# Antibody Fv mutants against a GIY-YIG domain-containing protein

Target, a GIY-YIG domain-containing protein: MAKTQYHIYVIELRKKVFTENAKFRAANPQFNGVLECLYVGMTSKTPKERFLQHKTGYRNAKGYKLSSNIVEKYGSYLRPSLYNHIKPLATRAEALKMEKALALQLRKKRYAVWFN

Starting Fv, numbered sequentially along each chain: VH: EVQLLESGGGLVQPGGSLRLSCAASGFTVSDYFMSWVRQAPGKGLEWVSSIYAGSGDTYYADSVKGRFTISRDNSKNTLYLQMNSLRAEDTAVYYCARHDLTGLSSKTSREVWGQGTTVTVSS VL: QAVLTQPASLSASPGASASLTCTLRSGFSVGDYFIYWYQQKPGSPPQYLLRYFSDSIKQQGSGVPSRFSGSKDASANAGILLISGLQSEDEADYYCMIFESGRRVFGGGTKLTVL

All structures and binding outcomes here are computed, not measured.

## 1. Light D32Q

Q: Could light D32Q give the binder a tighter predicted hold on the target?

A: No, the predicted hold is far looser. Light Asp32 in CDR-L1 forms a salt bridge with target Arg14. Neutral glutamine cannot keep that charge pairing, which probably explains why the mutant has no reliable placement. The starting design remains the current lead.

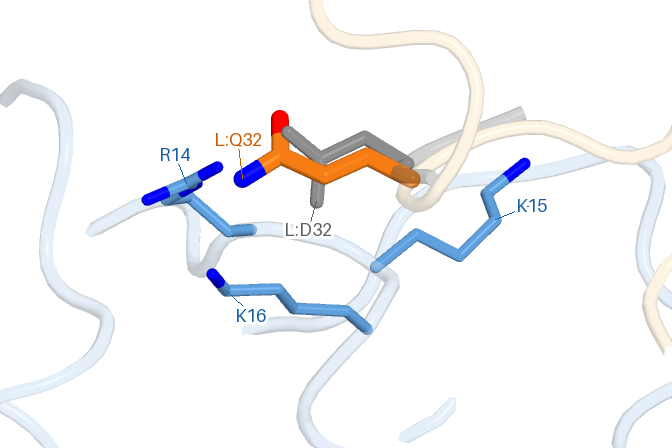
Light D32Q overlaid on the earlier pose near target Arg14, with the old side chain gray, the new one orange and target residues blue. Only one of the repeated predictions is pictured each time, with dashes for its possible hydrogen bonds; a bond that most other predictions lack is treated as absent in the text.

## 2. Heavy L104D

Q: Is heavy L104D likely to gain or lose affinity?

A: It is predicted to lose affinity. Heavy Leu104 in CDR-H3 rests against target Phe18, Phe31 and Asn32. The mutant's position is uncertain, but a charged carboxylate is presumably a poor partner for two aromatic rings.

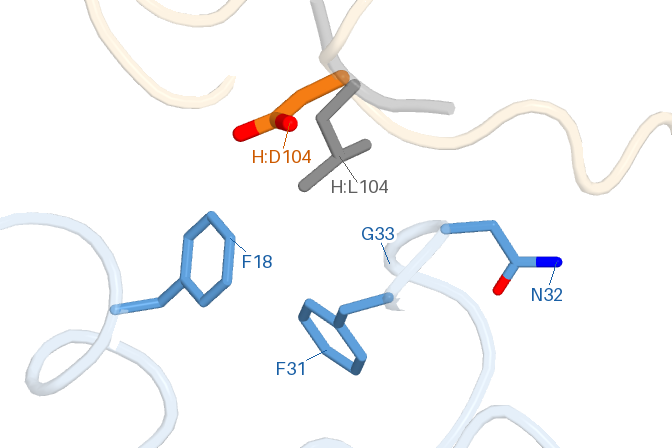
Heavy L104D overlaid on the earlier pose near target Phe18, Phe31 and Asn32.

## 3. Light G102K

Q: What is the impact of light G102K on modelled binding strength?

A: Modelled binding strength decreases. Light Gly102 in CDR-L3 only grazes target Glu36. Lysine could in principle pair with that acid, yet no dependable complex emerges. The loop may need glycine's small size or flexibility.

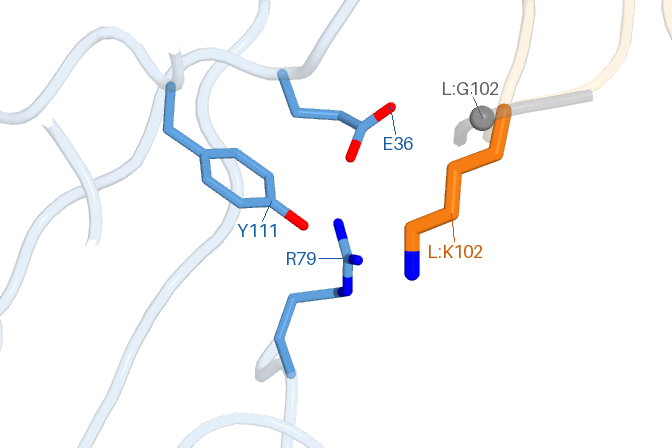
Light G102K with target Glu36, Arg79 and Tyr111.

## 4. Light F34Q

Q: Suppose light F34Q is swapped in. Would that be a predicted upgrade for binding?

A: No, it is a large predicted downgrade. Light Phe34 in CDR-L1 lies against target Lys15 and Gly33. The mutant cannot be placed with confidence, and flexible, polar glutamine probably fails to replace the ring's broad, flat surface.

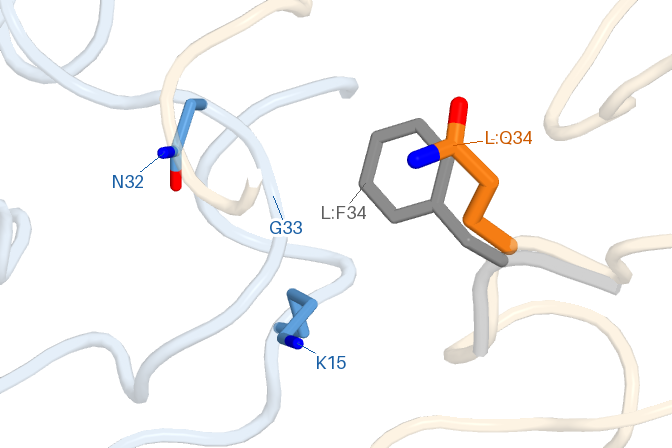
Light F34Q overlaid on the earlier pose near target Lys15, Asn32 and Gly33.

## 5. Heavy S55Q

Q: With heavy S55Q, would the modelled complex be more or less stable?

A: It is predicted to be about equally stable. Heavy Ser55 in CDR-H2 touches target Lys109, whereas glutamine finds no lasting partner, so that contact seems to matter little. The change is not kept.

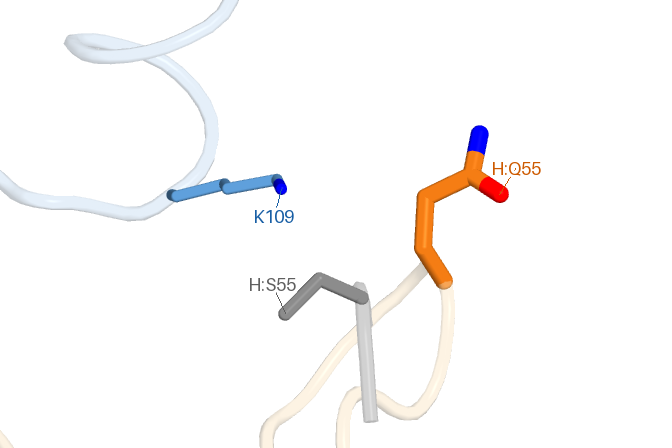
Heavy S55Q with target Lys109.

## 6. Light G102F

Q: How would light G102F alter the predicted interaction?

A: It is expected to weaken it. Phenylalanine replaces a glycine that just reaches target Glu36, and the binding geometry becomes uncertain. Since charged and aromatic replacements both lose, limited room or a backbone preference for glycine is plausible.

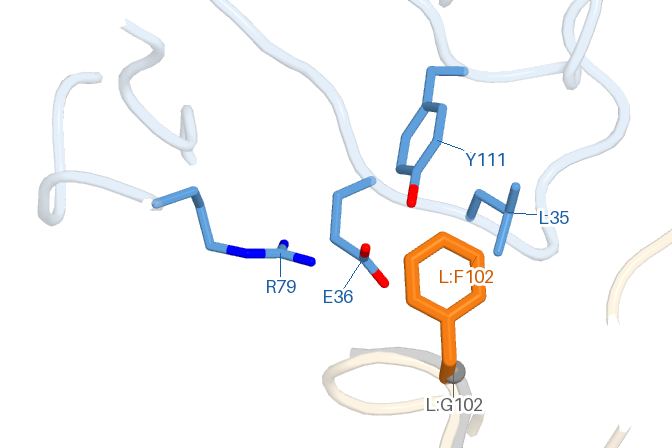
Light G102F overlaid on the earlier pose near target Leu35, Glu36, Arg79 and Tyr111.

## 7. Light I57W

Q: Could light I57W tighten the modelled hold?

A: No, the modelled hold is much looser. Light Ile57 in CDR-L2 makes a nonpolar contact with target Phe18. Tryptophan is also hydrophobic but gives no trustworthy arrangement, suggesting that size and shape matter here.

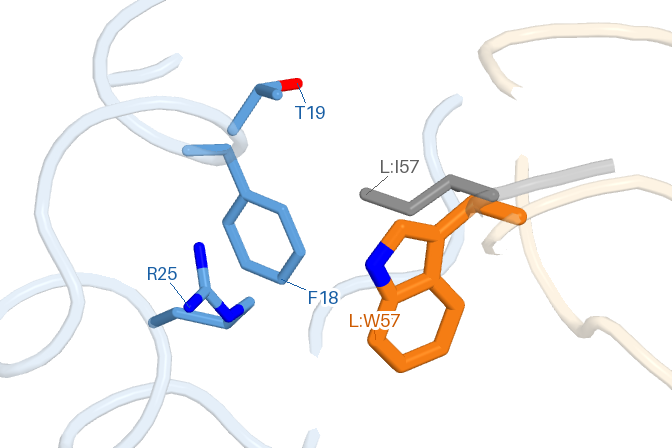
Light I57W overlaid on the earlier pose near target Phe18, Thr19 and Arg25.

## 8. Light F53I

Q: Should light F53I be expected to gain or lose affinity?

A: It is expected to gain affinity. Light Phe53 in CDR-L2 leans on target Lys15, Lys16 and Thr19, while isoleucine only brushes Thr19. Reduced contact does not itself explain the gain, though a smaller side chain may sit more easily beside this helix. This mutant becomes the current lead.

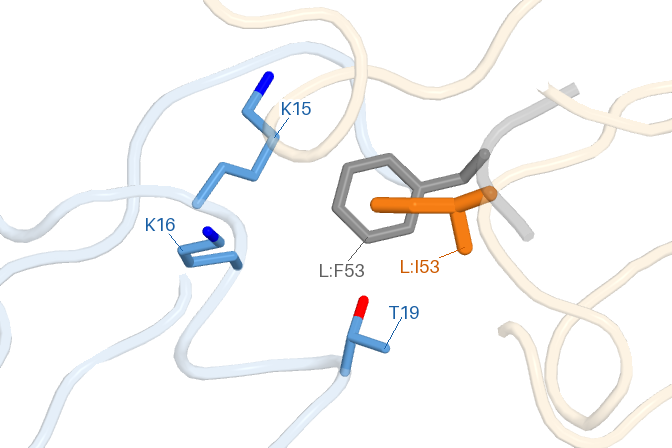
Light F53I with target Lys15, Lys16 and Thr19.

## 9. Heavy Y52W

Q: What does heavy Y52W do to computed binding strength?

A: Computed binding strength falls sharply. Heavy Tyr52 in CDR-H2 sits against target Leu35. The mutant's placement is unresolved, but tryptophan's wider ring system may not fit, and it lacks tyrosine's hydroxyl.

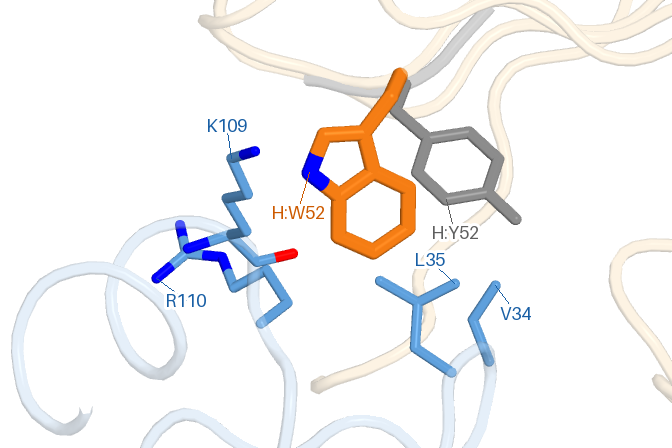
Heavy Y52W overlaid on the earlier pose near target Val34, Leu35, Lys109 and Arg110.

## 10. Heavy L104E

Q: Would swapping in heavy L104E upgrade predicted binding?

A: No, a large downgrade is predicted. Leucine's contacts with target Phe18, Phe31 and Asn32 give way to an ill-defined complex. Glutamate reaches farther than aspartate and still loses, which points to negative charge being unwelcome beside these rings.

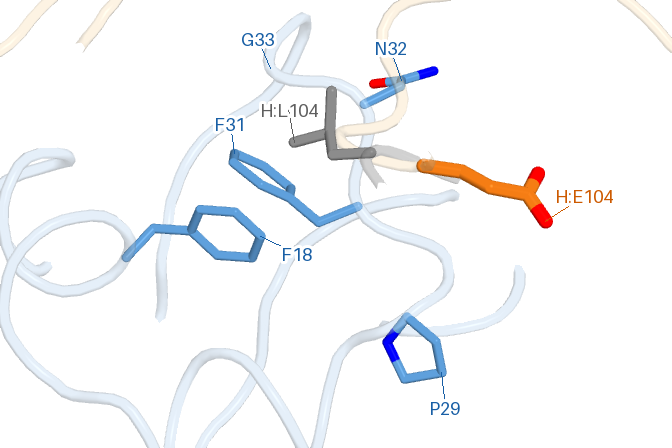
Heavy L104E overlaid on the earlier pose near target Phe18, Phe31 and Asn32.

## 11. Heavy G103A

Q: If heavy G103A goes in, is the computed complex more or less stable?

A: It is computed to be more stable. Heavy Gly103 in CDR-H3 has no consistent target contact, while alanine lightly touches target Pro29. The methyl group may add a little nonpolar contact or restrain the loop. The change joins light F53I in the current lead.

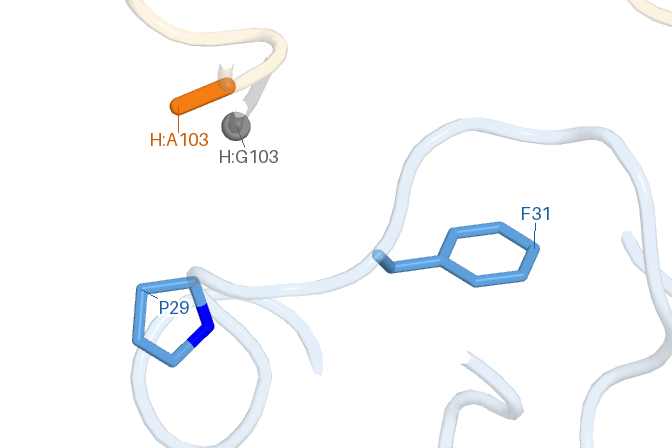
Heavy G103A with target Pro29 and Phe31.

## 12. Light I57D

Q: How would light I57D affect the modelled interaction?

A: It is predicted to weaken it greatly. In the current lead, light Ile57 meets both target Phe18 and Arg25. Aspartate yields no settled complex despite the nearby arginine, so nonpolar packing seems more valuable than a possible charge pair.

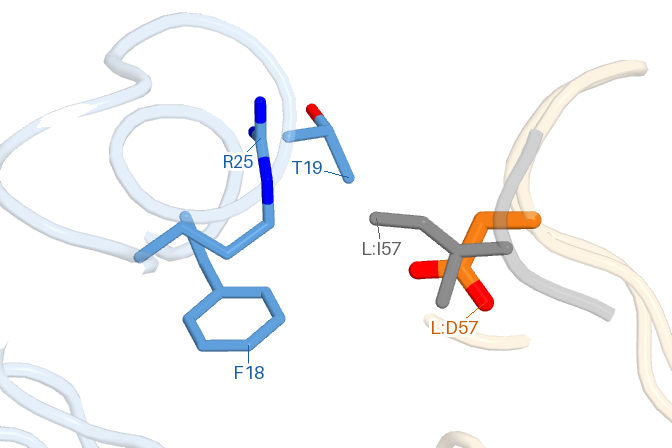
Light I57D with target Phe18, Thr19 and Arg25.

## 13. Heavy L104Y

Q: Could heavy L104Y give a tighter computed hold?

A: No, the computed hold is looser. Tyrosine keeps leucine's contact with target Phe18, reaches Arg25 and forms a backbone-to-backbone hydrogen bond with Phe31. However, leucine's packing against target Phe31 and Asn32 disappears, and light Phe34 loses target Lys15. Leucine's moderate size and nonpolar character apparently fit better than this ring or either acid.

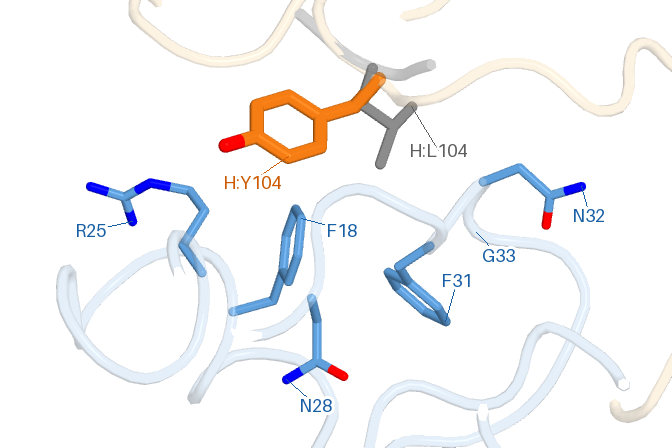
Heavy L104Y with target Phe18, Arg25, Phe31 and Asn32.

## 14. Light F34L

Q: Is light F34L likely to gain or lose affinity?

A: It is predicted to lose a great deal. Light Phe34 now contacts target Lys15, Phe31, Asn32 and Gly33, whereas leucine merely skims the last two. Heavy Leu104 picks up target Gly33, but light Ile57 loses target Arg25. Together with the glutamine result, this suggests that the site needs the aromatic ring, beyond simple hydrophobicity.

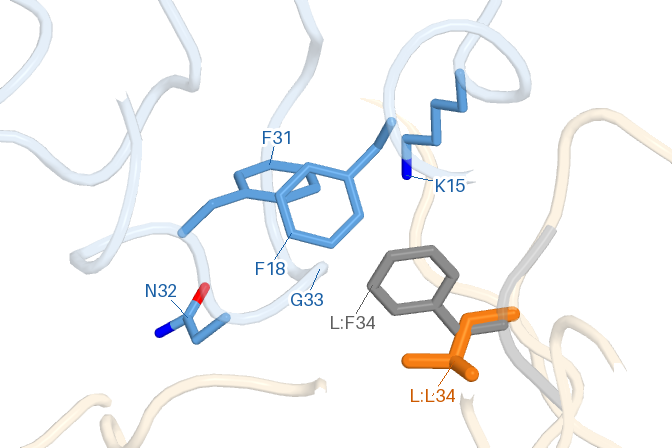
Light F34L with target Lys15, Phe31, Asn32 and Gly33.

## 15. Heavy D100H

Q: What is the impact of heavy D100H on predicted binding strength?

A: Predicted binding strength increases. Heavy Asp100 in CDR-H3 has no persistent target partner, and histidine only just meets target Asn32. Nearby, heavy His99 gains packing and a hydrogen bond to the backbone of target Asn32, and heavy Thr102 reaches target Gln30. Meanwhile, heavy Leu104 loses target Phe31 and Asn32, and light Ile57 loses target Phe18. The benefit is probably indirect, through a resettling of CDR-H3. The change is carried into the current lead.

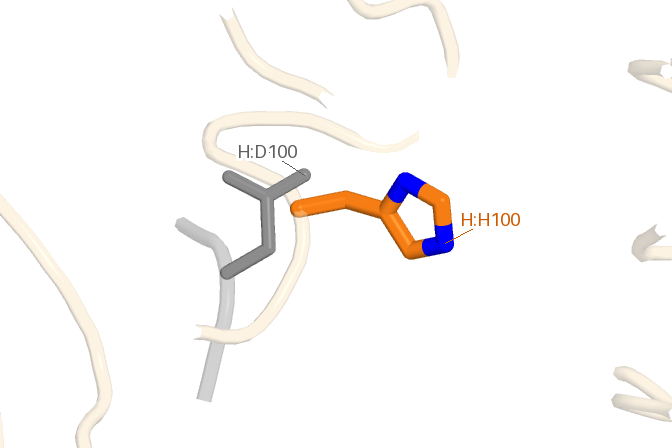
Heavy D100H, with no target residue near enough to draw.

## 16. Light I57E

Q: Suppose light I57E is introduced. Would modelled binding be upgraded?

A: No, it is a severe modelled downgrade. Light Ile57 now rests against target Arg25, yet glutamate produces no credible placement. With tryptophan and aspartate also losing, a compact nonpolar side chain appears to suit this position.

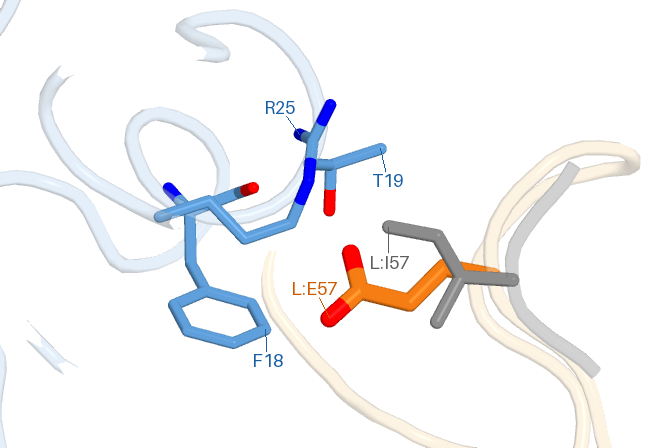
Light I57E overlaid on the earlier pose near target Phe18, Thr19 and Arg25.

## What this target wants from a binder

The best design combines light F53I with heavy G103A/D100H. It is predicted to bind far better than the start, with a confidently modelled interface.

Its sequence: VH: EVQLLESGGGLVQPGGSLRLSCAASGFTVSDYFMSWVRQAPGKGLEWVSSIYAGSGDTYYADSVKGRFTISRDNSKNTLYLQMNSLRAEDTAVYYCARHHLTALSSKTSREVWGQGTTVTVSS VL: QAVLTQPASLSASPGASASLTCTLRSGFSVGDYFIYWYQQKPGSPPQYLLRYISDSIKQQGSGVPSRFSGSKDASANAGILLISGLQSEDEADYYCMIFESGRRVFGGGTKLTVL

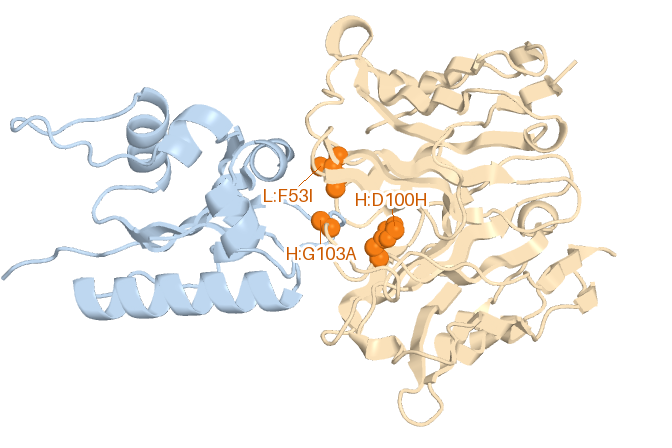
The whole final complex, with the target pale blue, the binder pale orange and side chains that differ from the start as orange spheres.

On the light chain, the predictions favor an acid at position 32 to pair with target Arg14, and an aromatic ring at 34 against target Lys15, Phe18, Phe31 and Gly33. They favor compact, nonpolar isoleucines at light 53 and 57, beside target Thr19 and Arg25 respectively. Glycine suits light 102, whose backbone hydrogen-bonds to that of target Val34.

On the heavy chain, they favor Tyr52, which finally hydrogen-bonds to target Asn32 and lies against Lys109 and Arg110. They also favor histidine at heavy 100 and alanine at heavy 103, the latter meeting target Phe18, Asn32 and the backbone of Phe31. Heavy Phe33, heavy His99 and light Phe99 surround target Val34, heavy Tyr59 meets target Leu35, and light Ser101 hydrogen-bonds to target Glu36, although no mutant tests these positions.

The predictions argue against acids at light 57 or heavy 104, bulkier rings at either of those or at heavy 52, and large side chains at light 102. They also disfavor giving up the charge of light Asp32 or the ring of light Phe34.